# Designing a minibinder against a saccharopine dehydrogenase domain

The target comes from a gammaproteobacterial protein annotated as containing a saccharopine dehydrogenase NADP-binding domain. The site combines strands, loops and a neighboring helix, with both hydrophobic side chains and polar groups on offer.

Target sequence: MQKKYEIVLYGATGFTGQLCAKYFMNNYPDLNWAIAGRDKEKLELLKSDINFSGDILIADGQDLEALNALAEQTKVVLSTAGPFARYGSLLVQACVEQGAHYTDITGENHWVET

The starting binder has 63 residues, forming a strand and three helices: SRRAAVVNARDFDRYLREFLESDDEEAREEGRRKPERYLDGIIRLARTGDAEEFERIVREIAS

A model of the two together, with the target as the first chain:
Amino acid sequence: MQKKYEIVLYGATGFTGQLCAKYFMNNYPDLNWAIAGRDKEKLELLKSDINFSGDILIADGQDLEALNALAEQTKVVLSTAGPFARYGSLLVQACVEQGAHYTDITGENHWVET
Amino acid sequence: SRRAAVVNARDFDRYLREFLESDDEEAREEGRRKPERYLDGIIRLARTGDAEEFERIVREIAS
Repeated sequence: MQKKYEIVLYGATGFTGQLCAKYFMNNYPDLNWAIAGRDKEKLELLKSDINFSGDILIADGQDLEALNALAEQTKVVLSTAGPFARYGSLLVQACVEQGAHYTDITGENHWVET
Repeated sequence: SRRAAVVNARDFDRYLREFLESDDEEAREEGRRKPERYLDGIIRLARTGDAEEFERIVREIAS
């Protein structure tokens, strides 16, 4: 099954997320990626601020249905927002269920296989 | 099989902040190197699907 995105950047509007977004913009202009999070208005402002032309995906960290829909569409999720994997993250669960790799910035190694 | 990997990047924010806060070009370059290698590795993971390679990259960055 073809995934729509290579990367979904979850938590893009936070400090670390914006730095990651700028790096992708500057160094990977052909990357097929989306920015994501719970706050549509902040994501729209970020998109305008950095001239991002890609998609915005809205998913609250407590909305498993939305997180599953997000994870289904991408090969990899990079999360720069909490909660991270160690608190029973629904985003991690969604990645496992939908066959996306989950990455974040917590520094804890954690493997879940389907 | 597919794996959801949670990868060690515990100094990621510190390295990025060193980049933003330093007046020293060598310090800025060093502060960017590990986060940039990690992000490059994530792109490569998306394109190859090779989780074992990604794990090796992250371990090398952390060492």

All structures and binding effects here are computed estimates, untested by experiment. Each trial modifies the working design, the best so far, and is compared with it.

## Trial 1: R2N/R3A

Binder Arg2, in a loop before the strand, makes a backbone hydrogen bond with target Thr114. Binder Arg3 lies against target Trp111 and forms a salt bridge with Glu113. Replacing both is predicted to be tolerated, without gain, so the working design stays. Asn2 only grazes the target's Val96 and Gly99, and Ala3 finds no lasting partner. The salt bridge therefore seems dispensable.

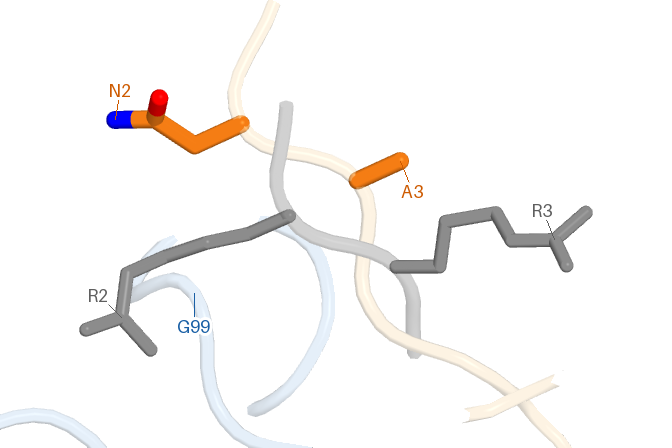
R2N/R3A near target Gly99, with the old binder overlaid on the new pose, old side chains in gray, new ones in orange and target residues in blue. Here and below, any dashes link polar atoms that lie close in one sampled model; the text goes by what most predictions agree on, which may be fewer bonds.

## Trial 2: Y38F/I43V

On the binder's second helix, Tyr38 hydrogen-bonds to the backbone of target Asp104, while Ile43 sits among target Ile7, Phe24, Tyr28 and Leu31. The pair leaves the ranking essentially unchanged and is not kept. Phe38, lacking the hydroxyl, rests against target Leu78. Val43 no longer reaches target Ile7, but binder Ile42 now does. New hydrophobic contacts may offset the losses.

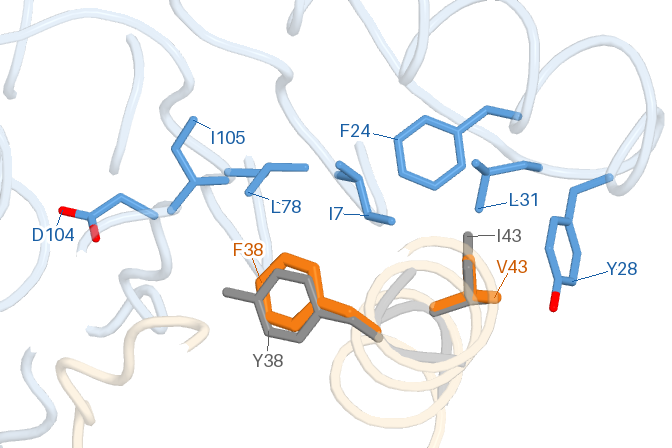
Y38F/I43V with target Ile7, Phe24, Tyr28, Leu31, Leu78 and Asp104.

## Trial 3: E36M/L45E

Also on the second helix, binder Glu36 lies against target Tyr23, and binder Leu45 covers target Val76 and His101. The variant is a poorer predicted binder and is dropped. Met36 still meets Tyr23. Glu45 hydrogen-bonds to His101 but leaves Val76, as does binder Ala46. Putting a charge beside a hydrophobic patch is a plausible cost, though the two replacements are not separated.

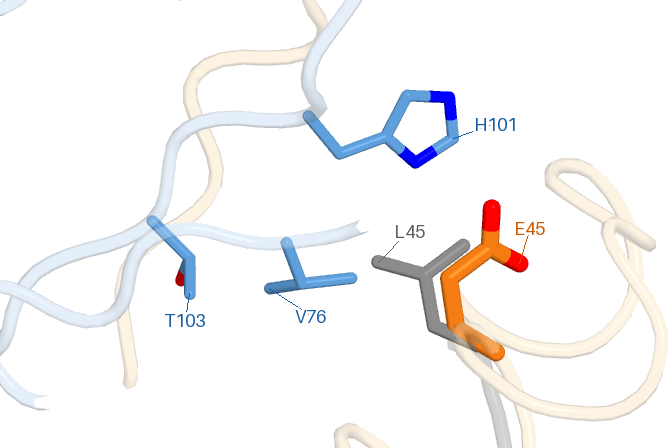
L45E beside target Val76, His101 and Thr103.

## Trial 4: Y38V/L45Y

This trial replaces binder Tyr38, hydrogen-bonded to target Asp104, and binder Leu45, which touches target Val76 and His101. The combination is predicted to destabilize the complex and is set aside. Val38 merely brushes target Ile105. Tyr45, like glutamate before it, gains a hydrogen bond to His101 while giving up Val76. That exchange may be unfavorable, but shortening residue 38 could also be responsible.

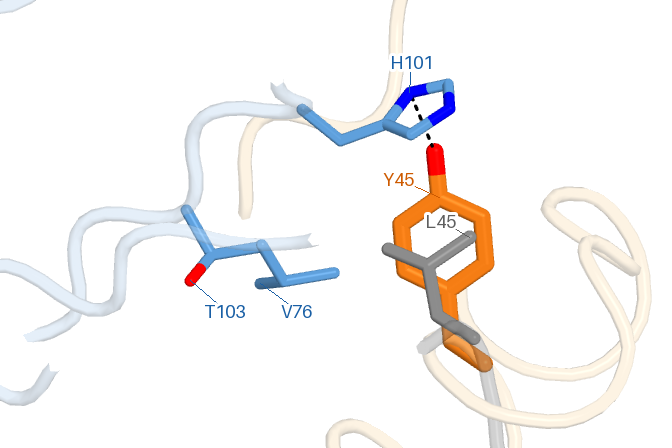
L45Y beside target Val76, His101 and Thr103.

## Trial 5: E25P

Binder Glu25, early in the second helix, has no persistent contact with the target. With proline here the design ranks better and becomes the working design. Pro25 stays clear of the target too, yet the binder settles differently. Its Val7 backbone and Tyr38 gain hydrogen bonds to target Thr103, its Arg17 pairs with target Glu108, and its Arg3 contacts disappear. Proline often suits the start of a helix, so the benefit may be indirect; local contacts do not explain it.

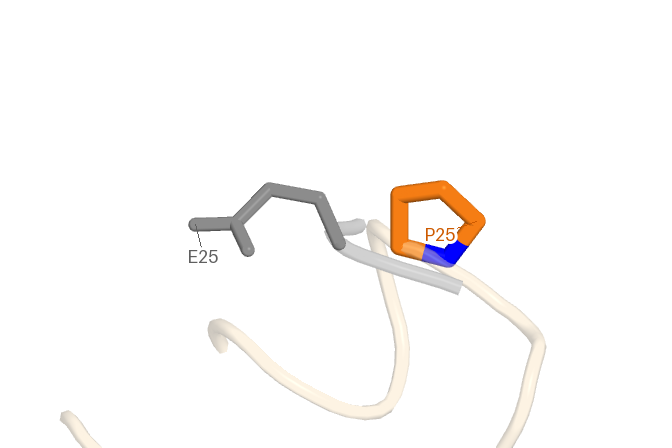
E25P with the old binder overlaid on the new pose and no target residue near enough to draw.

## Trial 6: N8H

Asn8, at the end of the binder's strand, now hydrogen-bonds to target Asp104. Histidine is predicted to be neutral, and the working design is unchanged. His8 keeps the bond and lays its ring against target Asp104 and Thr106. Meanwhile, binder Asp13 loses its bond to target Thr16 and binder Arg17 loses its salt bridge, perhaps canceling any gain.

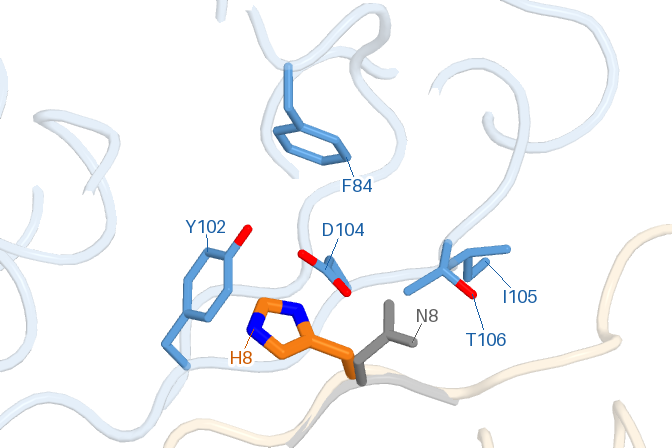
N8H with target Tyr102, Asp104, Ile105 and Thr106.

## Trial 7: A4L/N8H

Ala4, on the binder's strand, scarcely reaches target Ala100 and His101. Its replacement accompanies that of binder Asn8, the partner of target Asp104. Together they are predicted to be advantageous, and both are carried forward. Leu4 spreads across target Val96, Gly99, Ala100 and His101, while His8 retains the Asp104 bond. Since N8H alone makes little difference, leucine probably supplies the gain by covering surface that alanine is too short to reach.

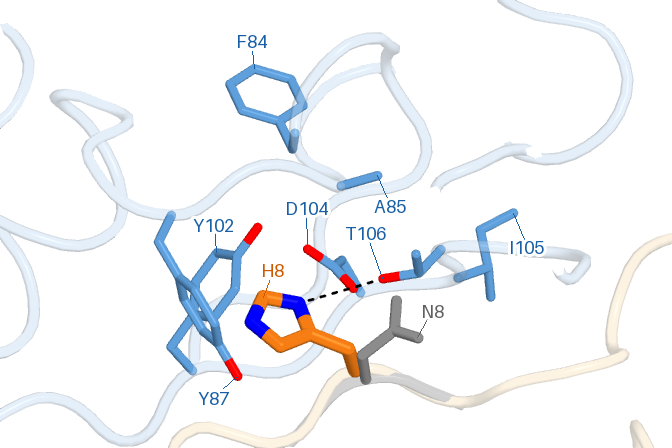
N8H with target Phe84, Tyr102, Asp104 and Thr106.

## Trial 8: I43V

Binder Ile43, nestled among target Ile7, Phe24, Tyr28 and Leu31, is now shortened on its own. The replacement is predicted to be tolerated but brings no advantage, so isoleucine remains. Val43 keeps every partner except Ile7, suggesting that this particular contact contributes little.

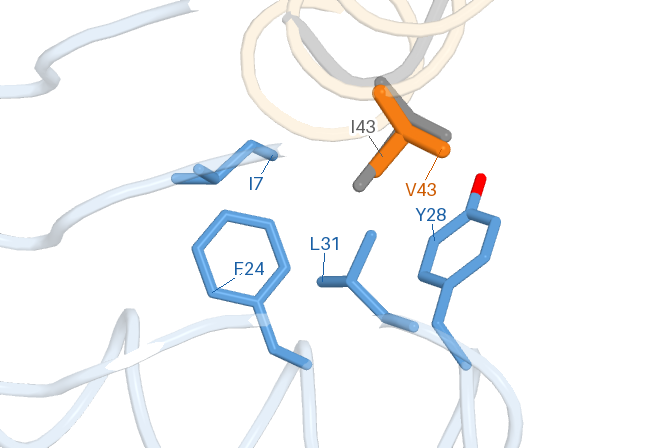
I43V among target Ile7, Phe24, Tyr28 and Leu31.

## Trial 9: A9F/D13L

Binder Ala9, in the loop after the strand, makes backbone hydrogen bonds with target Asp104 and Thr106. Asp13, on the binder's first helix, only skims target Gly107 and Glu108. The double replacement is predicted to stabilize the complex and enters the working design. Phe9 preserves the Asp104 bond, and Leu13 settles against target Thr16 and Ile105. Exchanging a carboxylate near Glu108 for hydrophobic contact is an appealing explanation, but neither replacement is tested alone.

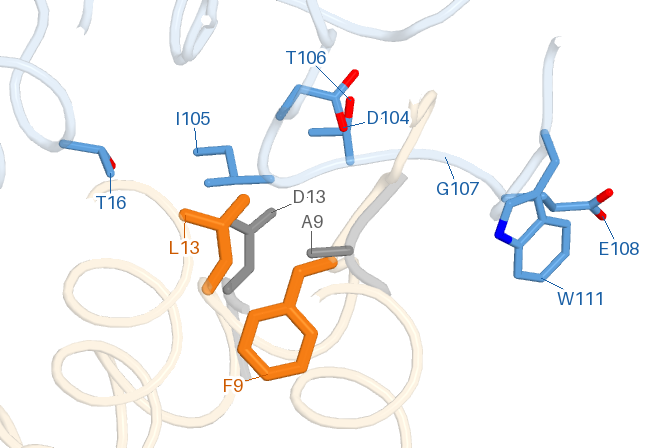
A9F/D13L with target Thr16, Asp104, Ile105, Thr106 and Glu108.

## Trial 10: I43V

The same replacement is made in the updated binder, where Ile43 still touches target Ile7, Phe24, Tyr28 and Leu31. Once more the ranking hardly moves, and valine is not adopted. It again gives up only Ile7, so contact with the aromatic rings and Leu31 appears sufficient.

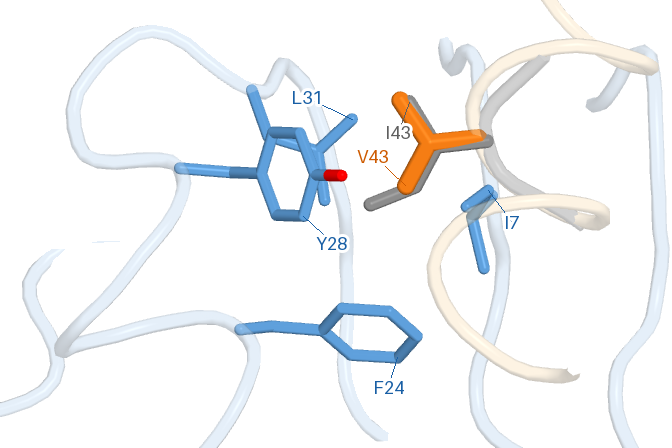
I43V with target Ile7, Phe24, Tyr28 and Leu31.

## Trial 11: R2L/Y38L

By now binder Arg2 has no regular target partner, whereas binder Tyr38 both leans on target Asp104 and hydrogen-bonds to its backbone. Putting leucine at both positions is predicted to be damaging, and the variant is discarded. Leu2 remains unengaged. Leu38 trades Asp104 for target Ile105, while binder Leu13 moves from target Thr16 and Ile105 to Phe15. The lost bond and rearranged packing may both contribute, though R2L cannot be excluded.

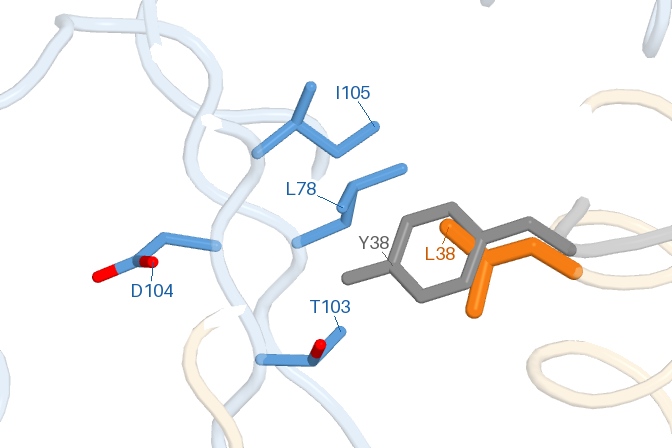
Y38L with target Leu78, Thr103, Asp104 and Ile105.

## Trial 12: F9S/F12S

Binder Phe9 bonds through its backbone to target Asp104, and Phe12, on the binder's first helix, presses against target Thr16 and Ile105. With serine at both positions the design ranks far worse and is not retained. Ser9 keeps the backbone bond, but Ser12 no longer holds contact with the target. The vacated hydrophobic space at position 12 is a likely cause, although losing either ring could also affect the binder's own fold.

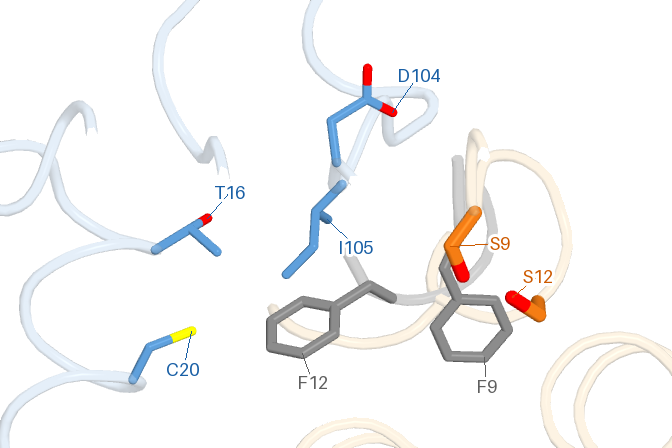
F9S/F12S with target Thr16, Cys20, Asp104 and Ile105.

## Trial 13: R10E/I43M

Arg10, on the binder's first helix, lightly touches target Thr106 and Gly107. Binder Ile43 occupies the patch formed by target Ile7, Phe24, Tyr28 and Leu31. Predicted binding is about the same after both replacements, so neither is kept. Glu10 stays peripheral, and Met43 reaches all of isoleucine's partners. The patch seems to accept hydrophobic side chains of different shapes.

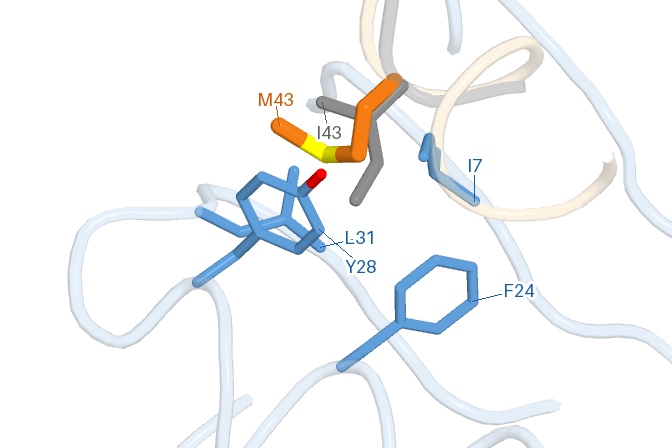
I43M among target Ile7, Phe24, Tyr28 and Leu31.

## Trial 14: L4Y/F12R

Binder Leu4 covers target Val96 and Gly99 through His101, while binder Phe12 contacts target Thr16 and Ile105. This variant is a much poorer predicted binder, and the working design stands. Tyr4 loses Val96, and Arg12 finds no stable partner. The binder's Leu13, Leu16 and Leu20 also lose contacts with the target helix. Like the serine variant, this suggests that position 12 needs hydrophobic bulk, though both trials include a second replacement.

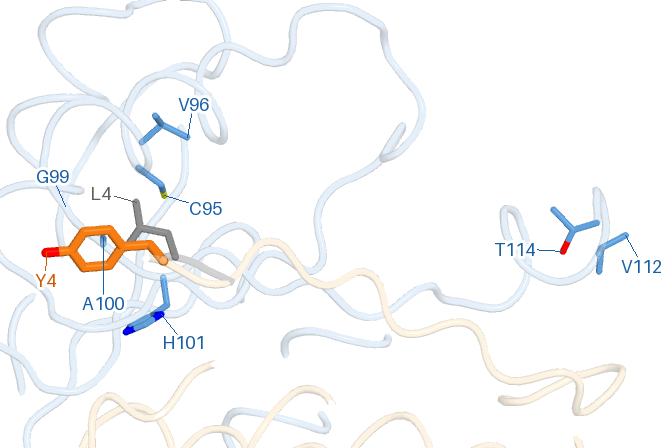
L4Y with target Val96, Gly99, Ala100 and His101.

## Trial 15: V6I

Val6, on the binder's strand, sits loosely near target Val92, Val96, Tyr102, Trp111 and Val112. Isoleucine is predicted to be tolerated, with no clear benefit, and valine stays. Ile6 makes firmer contact with Val92. There seems to be room for the extra carbon, but little reward for adding it.

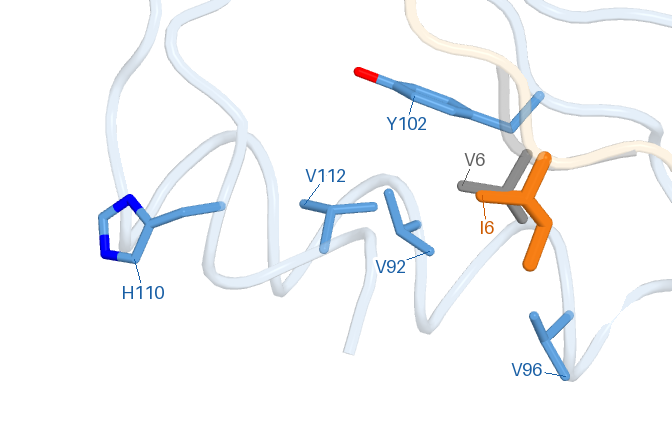
V6I with target Val92, Val96, Tyr102, His110 and Val112.

## Trial 16: R2G/Y38F

Binder Arg2, without a consistent target contact, is replaced along with binder Tyr38, which touches target Asp104 and bonds to its backbone. The result ranks worse and is not carried forward. Gly2 is also unengaged, while Phe38 loses the bond and lies against target Leu78, Thr103 and Ile105. Because Y38F is tolerated in trial 2, the hydroxyl is not always needed. It may matter more in the present pose, or glycine may impose its own cost.

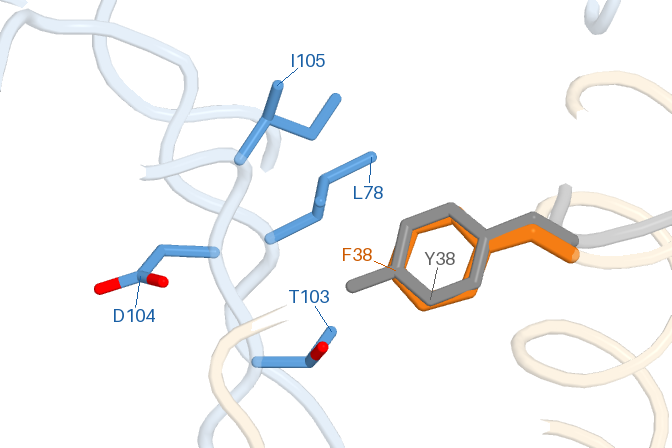
Y38F with target Leu78, Thr103, Asp104 and Ile105.

## The resulting design

The best design overall comes from trial 9 and carries A4L/N8H/A9F/D13L/E25P. It ranks far better than the start, and its interface is predicted with confidence.

Final sequence: SRRLAVVHFRDFLRYLREFLESDDPEAREEGRRKPERYLDGIIRLARTGDAEEFERIVREIAS

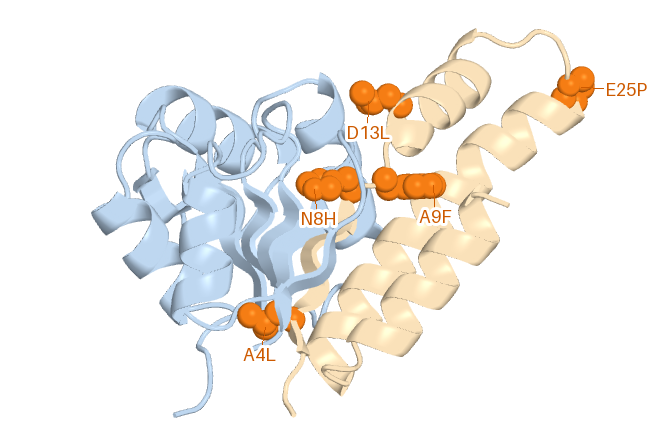
The whole final complex, with the target pale blue, the binder pale orange and side chains that differ from the start as orange spheres.

## What this target wants from a binder

The predictions favor a strand that pairs with target Tyr102 and Asp104 through the backbone of binder residues 5, 7 and 9. Alongside it, they favor Leu4 reaching target Val96, and accept asparagine or histidine at position 8 as a partner for Asp104.

On the binder's first helix, the favored side chains are hydrophobic: Phe12 and Leu13 against target Thr16 and Ile105, with Leu16 and Leu20 against target Leu19 and Phe15. Leu13 arrives with Phe9, so their contributions remain entangled.

On the second helix, binder Leu39, Ile42 and Ile43 cover the target's hydrophobic surface around Ile7, Phe24 and Leu78, with valine or methionine also acceptable at 43. Tyr38 and Leu45 are the safer choices at their positions, and Pro25 is favored despite lying outside the interface. Binder Asp40 bonds to target Tyr23 and Tyr28, and binder Arg47 pairs with target Glu6, though neither is varied.

The predictions argue most strongly against designs with a small polar or charged residue at binder position 12. They also disfavor variants that trade the target's Val76 for a hydrogen bond at position 45, or put an aliphatic residue at 38. These warnings all come from paired replacements, so each is an inference.